# Antibody side chains at the surface of a UspA domain

The target was a UspA domain-containing protein from Bacillales.

Target sequence: MENTILVPVDGSDHSRRALKFAVHIAKGLQAKIIVLNVQLSLNTRNVKRFISQEELHEYQEGEAQEAIDKVLDIVQDQGLEVVTKSRIGLPDLEICKEAEEEQVTMIVMGTRGLGAFKRNILGSVSYSVLHEAPVPVTVVP

Starting antibody Fv, with each chain numbered sequentially: VH: QVQLVESGAEVKKPGSSVKVSCKASGGSIDNRYFSWVRQAPGRGLEWMGRFDLRTNMANYAQNFPGRVTITADKSTSTVYMELRSLTSDDTAVYYCARQVFYWGLKVWGQGTMVTVSS VL: AIRMTQSPSTLSASVGDRVTITCRASQTISKALAWYQQKPGKAPKLLIYDASNLRSGVPSRFSGSGSGTEFTLTISSLQPDDFATYYCQQHYYWPHLTFGQGTRLEIK

Predicted structure:
Amino acid sequence: MENTILVPVDGSDHSRRALKFAVHIAKGLQAKIIVLNVQLSLNTRNVKRFISQEELHEYQEGEAQEAIDKVLDIVQDQGLEVVTKSRIGLPDLEICKEAEEEQVTMIVMGTRGLGAFKRNILGSVSYSVLHEAPVPVTVVP
Amino acid sequence: QVQLVESGAEVKKPGSSVKVSCKASGGSIDNRYFSWVRQAPGRGLEWMGRFDLRTNMANYAQNFPGRVTITADKSTSTVYMELRSLTSDDTAVYYCARQVFYWGLKVWGQGTMVTVSS
Amino acid sequence: AIRMTQSPSTLSASVGDRVTITCRASQTISKALAWYQQKPGKAPKLLIYDASNLRSGVPSRFSGSGSGTEFTLTISSLQPDDFATYYCQQHYYWPHLTFGQGTRLEIK
């Protein structure tokens, strides 16, 4: 059956390196790549006072688009089947949900993200995904 | 409110090319993706390609091999579509549309009729 | 390349009818589907995004459902303003958009 590689991205250099590695693997497997961004929910009572639900949705999807756009050059003209997706929620939970729902073969992600501490070998999201994922996880430094 | 205003109708001979413009006005400069969609008389919608104003990256439909070029001028908020090697099969209305995220074409231009005849 | 097939190609109905238009994808597109309405001489209008999310200002009699390869657009009680051509469109496979061939909804 078709192989699918899930690559969570946040637009950081770590996520770019992870996607580059995933492209390398995907060419060998003829795998589909899902480029996923997860945005934290902004659906709070204070935010709702100032914008409609449609406006909030557009804002959060625009932020996801920005993060994804910072890495899309990596998949341009590579001859691969590519899907871009966004989710709203806690990153580790939504990454695992996506992996299960889309029945991906593996997850490829960076060791850290935008807010990672240098002292930690793994960022909090990567750490959680390694423990909770329903599929093999490759972490790229 | 963002508005998309396209250039006027054109009549072209087979073998020539056409360049249609689409100017964004009346709204935020945050527009990122613009797509071109055509519709032959009595026919359905056909996506031709898109341009990302932030990255200057274009993506094209596979059924126009080498015939379409989409460009933009950020200073005038104008997107262009050039179609080369015209045949009578290219007679159609050409729409530009602002793509909101990856999901939909939210704002459409009025359409530009291009007629290809000898 | 992914194909989007709508059925029926033409549908005749009366004001007040419940109508259903189907869109089938040749391979899974998850929920990455939009619906458009187009009247003669006019540009298309986005009605529904992500299979089921109704765009602001679109009447609540319109609804969308489905995922994977099978999708429907339903109009619960047809109004005179609803006679138009309807298109589905996928956006799952980057960077391409693919339209269905359209369904013309006519007055009976």
């Amino acid at each position: 059956m078709e192989n699918t590689i899930l690559v969570p991205v946040d637009g950081s250099d770590h996520s770019r390196r992870a996607l580059k590695f995933a492209v390398h693997i995907a060419k060998g497997l003829q795998a589909k790549i899902i480029v996923l961004n997860v945005q934290l929910s902004l659906n709070t009572r204070n935010v709702k006072r100032f914008i409609s639900q449609e406006e909030l949705h557009e804002y959060q999807e625009g932020e996801a688009q920005e993060a994804i756009d910072k890495v899309l050059d990596i998949v341009q003209d590579q001859g691969l089947e590519v899907v871009t997706k966004s989710r709203i929620g806690l990153p580790d939970l939504e990454i695992c949900k996506e992996a299960e729902e889309e029945q991906v073969t593996m997850i490829v992600m960076g060791t850290r993200g935008l807010g990672a501490f240098k002292r930690n070998i793994l960022g909090s999201v990567s750490y959680s995904v390694l423990h909770e994922a329903p599929v093999p996880v490759t972490v790229v430094p | 409110q963002v508005q998309l205003v396209e250039s006027g109708a054109e009549v072209k001979k087979p073998g020539s090319s056409v360049k249609v413009s689409c100017k964004a006005s009346g709204g935020s400069i945050d527009n990122r993706y613009f797509s071109w969609v055509r519709q032959a008389p009595g026919r359905g919608l056909e996506w031709m390609g898109r341009f990302d104003l932030r990255t200057n990256m274009a993506n094209y439909a596979q059924n126009f091999p080498g015939r379409v070029t989409i460009t933009a001028d950020k200073s005038t908020s104008t997107v262009y579509m050039e179609l080369r090697s015209l045949t009578s099969d290219d007679t159609a209305v050409y729409y530009c549309a602002r793509q909101v995220f990856y999901w939909g074409l939210k704002v459409w231009g009025q359409g530009t009729m291009v007629t290809v005849s000898s | 390349a992914i194909r989007m097939t709508q059925s029926p190609s033409t549908l005749s109905a009366s004001v007040g009818d419940r109508v259903t238009i189907t869109c089938r994808a040749s391979q899974t597109i998850s929920k990455a589907l939009a619906w458009y309405q187009q009247k003669p001489g006019k540009a298309p209008k986005l009605l529904i995004y992500d299979a089921s999310n109704l765009r602001s200002g679109v009447p609540s009699r319109f609804s969308g459902s489905g995922s994977g390869t099978e999708f429907t657009l339903t109009i619960s009680s047809l109004q005179p303003d609803d006679f138009a051509t309807y298109y589905c469109q996928q956006h799952y496979y980057w960077p391409h958009l693919t339209f269905g061939q359209g369904t013309r909804l006519e007055i009976k």

All structures and effects described here were predicted by computation, and none was measured in an experiment.

## Light-chain aromatics and heavy-chain partners

The first variant, light Y49L, was computed to be strongly unfavorable. The framework tyrosine had only grazed target H57, yet with leucine in its place the antibody could no longer be positioned reliably on the target. So faint a contact does not explain so large a loss. The ring may have supported the neighboring binding loops, a job that a list of contacts across the interface would miss. The starting antibody remained the working design.

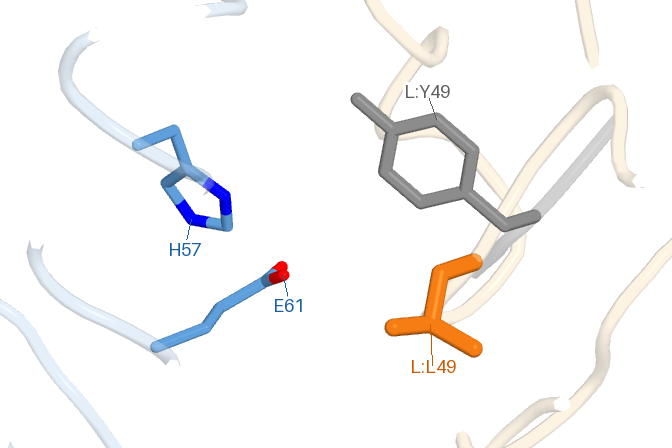
Light Y49L beside target H57 and E61, with the old side chain in gray, the new one in orange and target residues in blue. In every panel, a dashed line is a polar contact in that particular model; only those that persist from model to model count as bonds in the text.

With light Y93I, predicted binding was essentially unchanged. In CDR-L3, the tyrosine had lain against E81 and V83 at a target strand, while isoleucine reached only E81. Elsewhere, light S30 gained a hydrogen bond to target K85, and light S56 settled against target E54. These gains may have offset the loss, or the contact with V83 may have been worth little. An aromatic ring appeared dispensable here, but the swap was not kept.

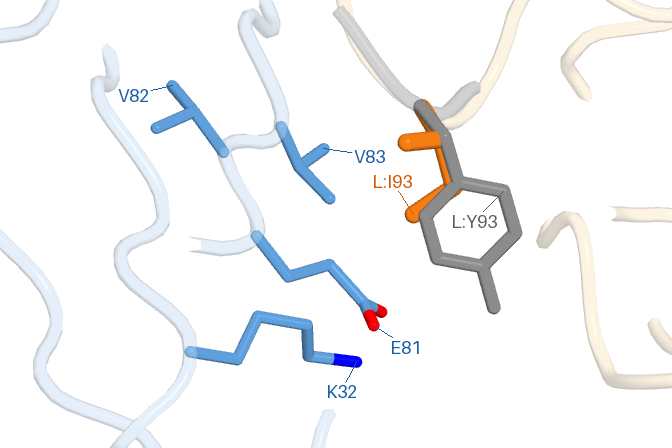
Light Y93I near target K32, E81, V82 and V83.

Heavy N59R + light Y93E was expected to be a much weaker binder. Heavy N59, in CDR-H2, had formed a hydrogen bond with target Q76, and light Y93 had rested on target E81 and V83. The variant gave no trustworthy complex to inspect. Arginine may have been too long for the asparagine's place, and glutamate could have been repelled by E81. Because the swaps came together, neither could be blamed alone, and both were dropped.

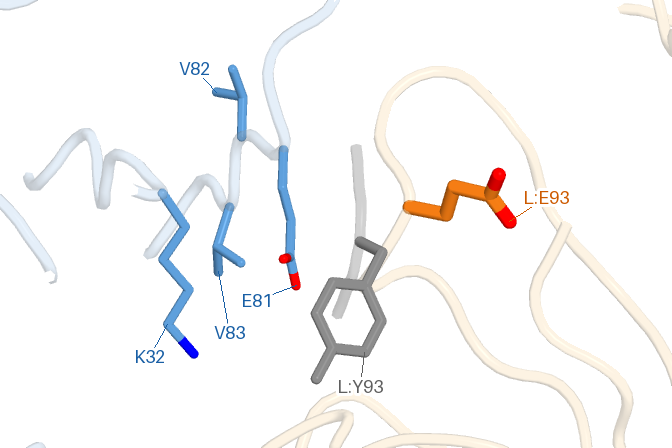
Light Y93E, one swap of the pair, with target K32, E81, V82 and V83.

Light Y49D sharply reduced predicted binding. The tyrosine's slight contact with target H57 gave way to a model with no dependable binding arrangement. Aspartate can pair with histidine, but it is short and adds negative charge near an acidic stretch of the target. Since neutral leucine had fared badly too, loss of the ring was a simpler explanation than charge. The tyrosine stayed.

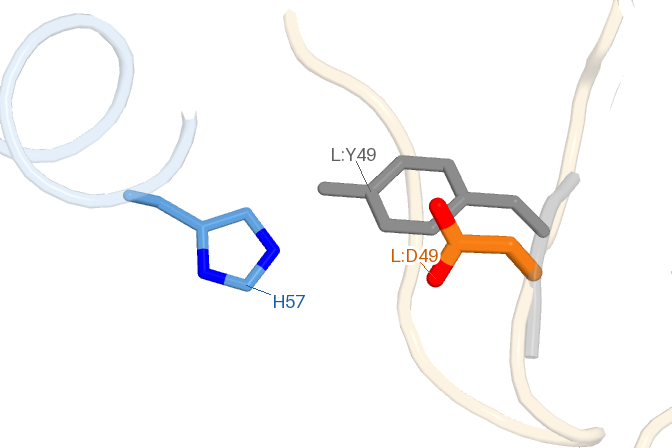
Light Y49D next to target H57.

The swap light W94F was computed to be unfavorable. This CDR-L3 tryptophan had sat between a target helix and strand, touching L72, V75, Q76, V82 and T84, with a backbone-to-backbone hydrogen bond to V82. Phenylalanine preserved that bond and most of the packing but lost Q76. Heavy M57 also lost contact with target L72, while light S56 gained contact with target E54. The smaller ring probably covered this largely hydrophobic patch less completely, and tryptophan was retained.

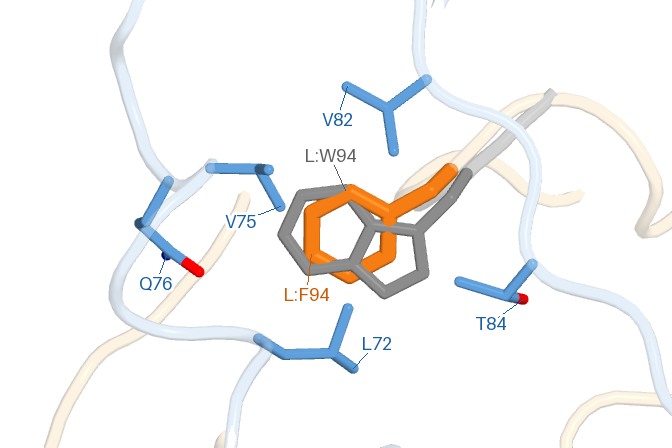
Light W94F among target L72, V75, Q76, V82 and T84.

For heavy Y33F + light Y92Q, predicted binding was greatly reduced. Heavy Y33, in CDR-H1, had packed against target Q65 and D69 and hydrogen-bonded to D69. Light Y92, in CDR-L3, had covered target V83 and hydrogen-bonded to target E102. Each tyrosine thus combined a flat packing surface with a hydroxyl suited to a carboxylate. Phenylalanine lacks the hydroxyl, and glutamine lacks the ring. The resulting complex was too uncertain to show which loss mattered more, and the pair was set aside.

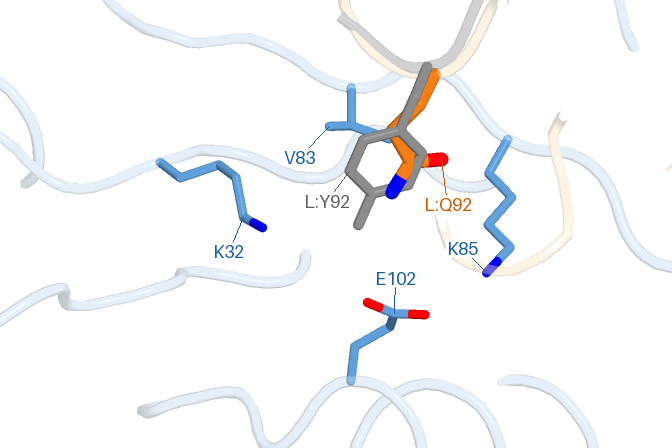
Light Y92Q, one swap of the pair, near target K32, V83, K85 and E102.

## CDR-L2 and the adjoining framework

Light S56D improved predicted binding. The CDR-L2 serine had made a backbone hydrogen bond to target E54. Aspartate kept that bond, packed against E54 and added a hydrogen bond to S52 in a target loop. Heavy R98 also formed a salt bridge with target E58. Putting a carboxylate near E54 would normally carry a cost, but the new interactions apparently outweighed it. Nearby charges alone would have been a poor guide to this swap, which became part of the working design.

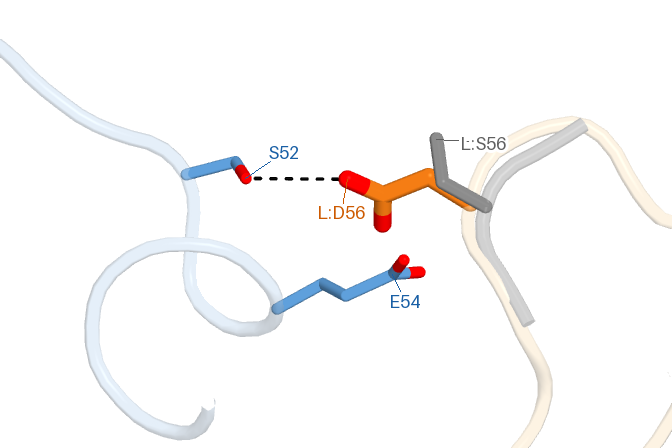
Light S56D with target S52 and E54.

The variant light Y49N was expected to bind far more weakly. In the updated working design, the tyrosine hydrogen-bonded to target H57. Asparagine can also form such bonds, but it has much less reach, and no credible placement of the antibody emerged. Hydrophobic, acidic and neutral polar replacements had now all been strongly unfavorable, suggesting that the size and shape of the aromatic side chain mattered. Light Y49 was kept.

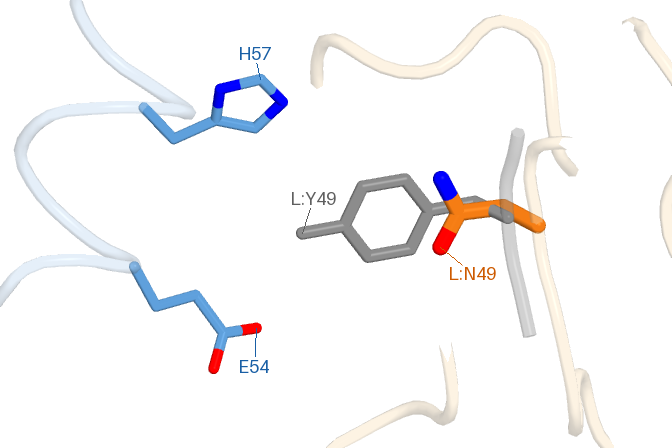
Light Y49N beside target E54 and H57.

## The heavy-chain loops and the helical face

Heavy R32F + heavy W103N was computed to be favorable. By this stage R32, in CDR-H1, was packing against target Q65 without its initial salt bridge to E66, and phenylalanine merely brushed Q65. In CDR-H3, W103 had scarcely reached target E61, whereas asparagine packed against it and hydrogen-bonded to target H57. Heavy V100 gained contact with target E61 and heavy Y102 gained a hydrogen bond to target T84, although the bridge from heavy R98 to target E58 disappeared.

A small polar side chain may have suited this polar helix surface better than a bulky ring that made little contact. Neither swap was tested alone, however, so the credit belonged to the pair. Both entered the working design.

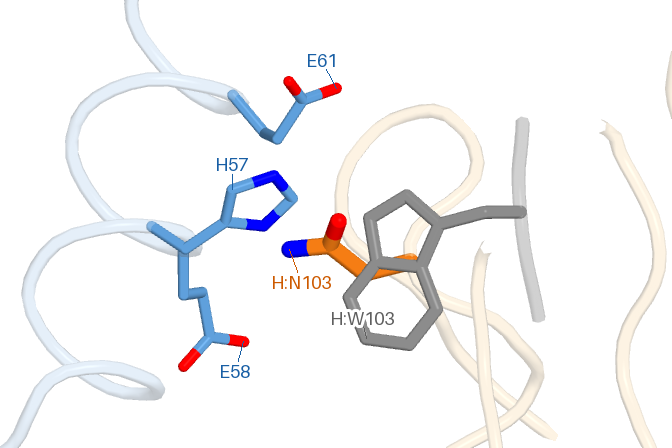
Heavy W103N, one swap of the pair, with target H57, E58 and E61.

With heavy T55I, the antibody was expected to be a stronger binder. The CDR-H2 threonine had touched target D69. Isoleucine held that contact and extended to target L72, roughly a helical turn farther along. Exchanging a hydroxyl for a longer hydrocarbon branch plausibly buried more of that leucine, which also lay against light W94. The swap was carried forward.

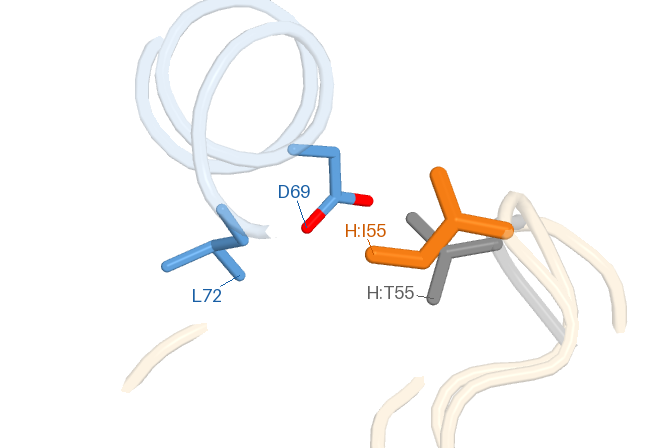
Heavy T55I against target D69 and L72.

Predicted binding was reduced by heavy Y33A. The tyrosine had packed on target Q65 and hydrogen-bonded to target D69, while alanine made no lasting contact. The effects spread: heavy N31 lost its backbone hydrogen bond to target Q65, heavy V100 left target E61, and heavy F101 left target A64. A new salt bridge from heavy R54 to target E66 and packing of heavy Y102 against target Q65 evidently did not compensate. The tyrosine seemed to help seat the surrounding loops, and it stayed in the working design.

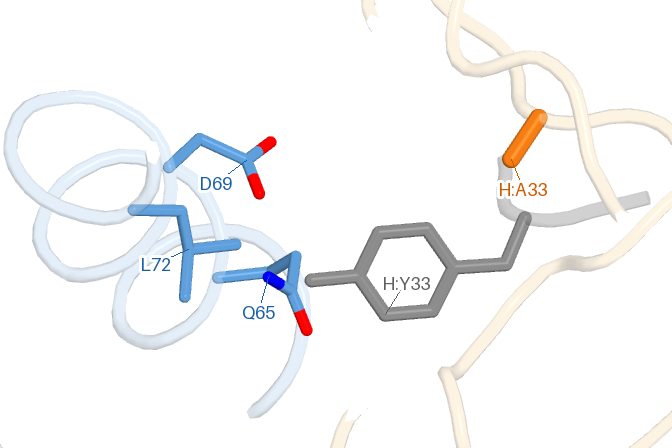
Heavy Y33A near target Q65, D69 and L72.

The combination heavy N103Y + light D56S was computed to be unfavorable. In the current working design, N103 only skimmed target H57, E58 and E61. Tyrosine did more, packing against H57 and E58 and hydrogen-bonding to the backbone of E54 and E58. Meanwhile, returning light position 56 to serine removed the hydrogen bond to target S52 and the packing on target E54, leaving only the backbone bond to E54.

Neighboring contacts shifted too. Heavy R98 regained its bridge to target E58, and heavy Y102 reached target E61 and the backbone of S86. However, heavy F101 lost its backbone bond to target Q65, heavy V100 left target E61, and light Y49 left target E54. Undoing the earlier favorable aspartate swap could account for the decline, so the tyrosine's own effect remained unresolved. Neither swap was adopted.

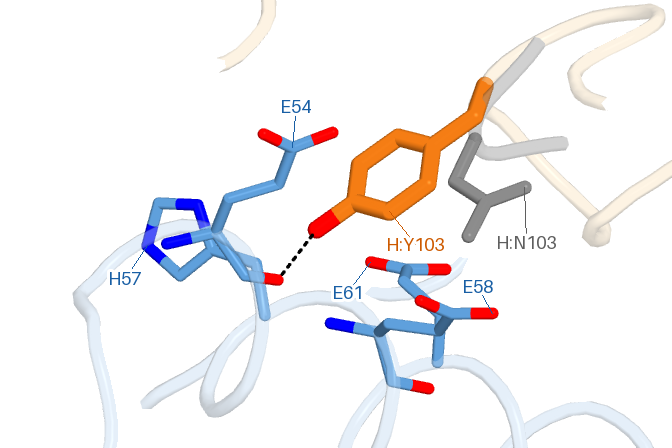
Heavy N103Y, one swap of the pair, with target E54, H57, E58 and E61.

## CDR-L3 beside the target strand

Light Y92L was expected to be a far weaker binder. The tyrosine's packing on target V83 and hydrogen bond to target E102 both vanished, and leucine touched target E101 instead. Leucine offers hydrophobic surface, but has neither the reach nor the hydroxyl to link the strand to E102. This single swap also suggested that losing light Y92 could have contributed to the earlier result with heavy Y33F + light Y92Q. The working design kept its tyrosine.

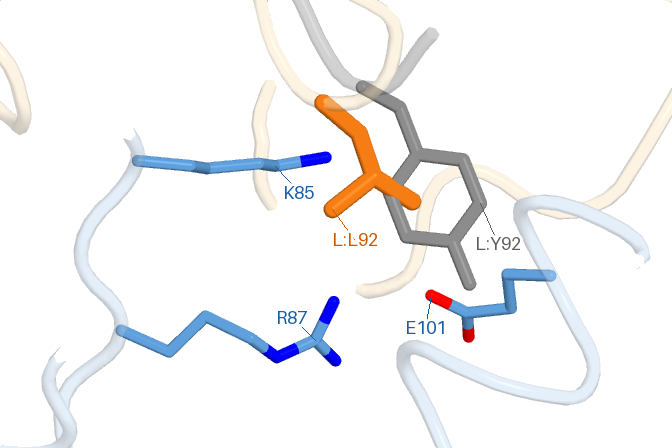
Light Y92L with target K85, R87 and E101, with the old binder laid onto the new pose.

## CDR-H1 and CDR-H2 around target Q65 and D69

Heavy F32Y left predicted binding about the same. Both rings made only glancing contact with target Q65, and the added hydroxyl found no partner on the target. This position appeared to lie at the margin of the interface, where either aromatic residue would serve. Phenylalanine was retained.

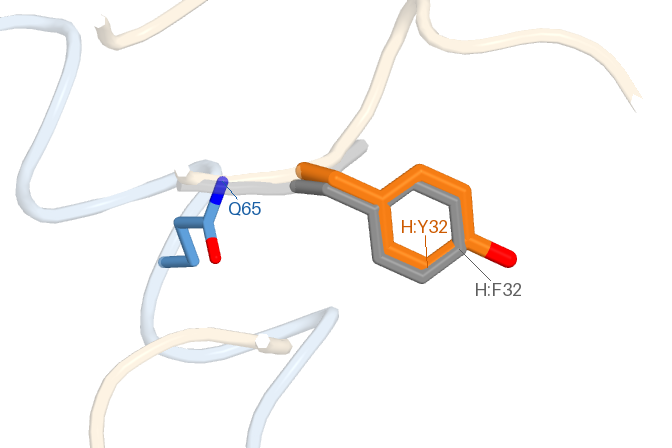
Heavy F32Y beside target Q65.

Heavy N31S was computed to be roughly neutral. The CDR-H1 asparagine had made a backbone hydrogen bond to target Q65, which became a faint contact with serine. Heavy Y102 picked up packing against target E61. Either the bond contributed little or the new packing balanced its loss, and the working design kept asparagine.

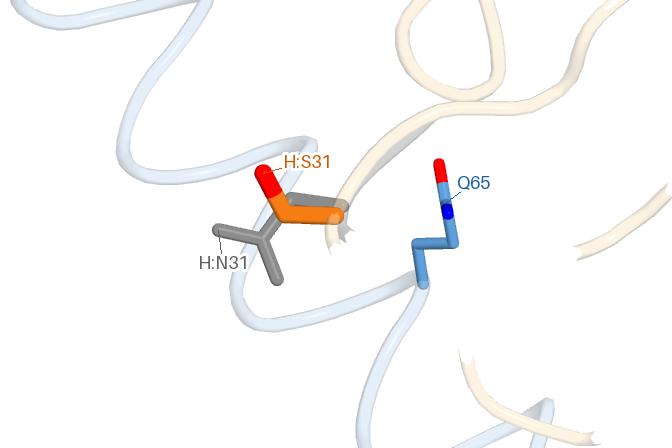
Heavy N31S next to target Q65.

For heavy R54D, predicted binding fell steeply. The CDR-H2 arginine had lain across target E66 and D69 and formed a salt bridge with D69. Aspartate had no stable contact with the target, and the antibody shifted position. Hydrogen bonds from heavy N59 to target Q76 and from light Q27 to target E81 were lost, as was the packing of heavy F101 on target A64. Repulsion was a likely cause, especially with heavy D52 already close to target D69. The swap was rejected.

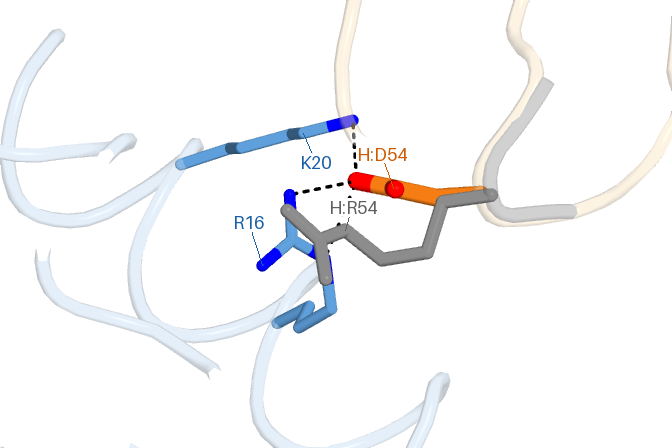
Heavy R54D with target R16 and K20, with the old binder laid onto the new pose.

With heavy R54H, predicted binding was effectively unchanged. Histidine preserved the packing against target E66 and D69 and replaced the salt bridge with a hydrogen bond to D69. Farther away, light Q27 lost its bond to target E81. Since histidine is mostly uncharged at neutral pH, the position seemed to need packing and a hydrogen-bond donor more than a full positive charge. Arginine stayed in the working design.

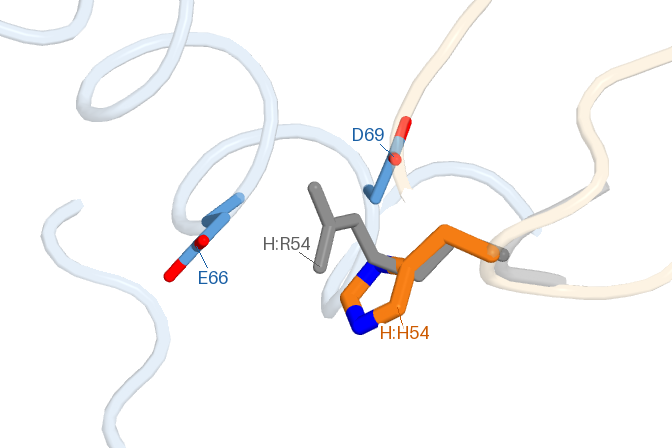
Heavy R54H against target E66 and D69.

## The assembled interface

The best design overall carried heavy R32F + W103N + T55I and light S56D. Its predicted binding was greatly improved over the starting antibody, and its interface was modelled with confidence.

Final sequence: VH: QVQLVESGAEVKKPGSSVKVSCKASGGSIDNFYFSWVRQAPGRGLEWMGRFDLRINMANYAQNFPGRVTITADKSTSTVYMELRSLTSDDTAVYYCARQVFYNGLKVWGQGTMVTVSS VL: AIRMTQSPSTLSASVGDRVTITCRASQTISKALAWYQQKPGKAPKLLIYDASNLRDGVPSRFSGSGSGTEFTLTISSLQPDDFATYYCQQHYYWPHLTFGQGTRLEIK

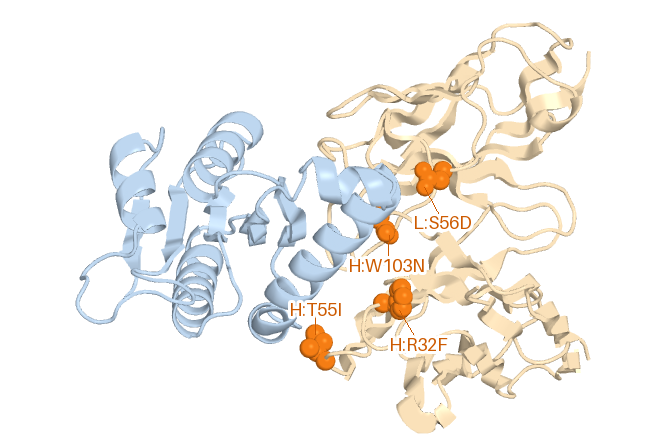
The final complex, with the target in pale blue, the binder in pale orange and side chains that differ from the start as orange spheres.

## What the predictions favor

The predictions favored aromatic anchors at several sites. Light W94 covered the patch around target L72, V75 and V82 and bonded to the V82 backbone. Light Y92 linked target V83 and E102, heavy Y33 engaged target Q65 and D69, and light Y49 lay against target E54 and H57. Heavy F101 also spanned the target helix and strand in the final model, though it was never varied.

Around these anchors, the predictions favored isoleucine at heavy 55 to reach target L72, aspartate at light 56 to bond with target S52, and arginine or histidine at heavy 54 facing target E66 and D69. Heavy F32 and N103 were favored as a pair. Heavy 31, heavy 32 and light 93 each tolerated an alternative with little predicted change.

The main things to avoid were smaller side chains at the tested aromatic anchors, especially light 49 and 92, and an acidic residue at heavy 54. On this largely acidic surface, an added carboxylate was favored only where it found a specific hydrogen-bond partner.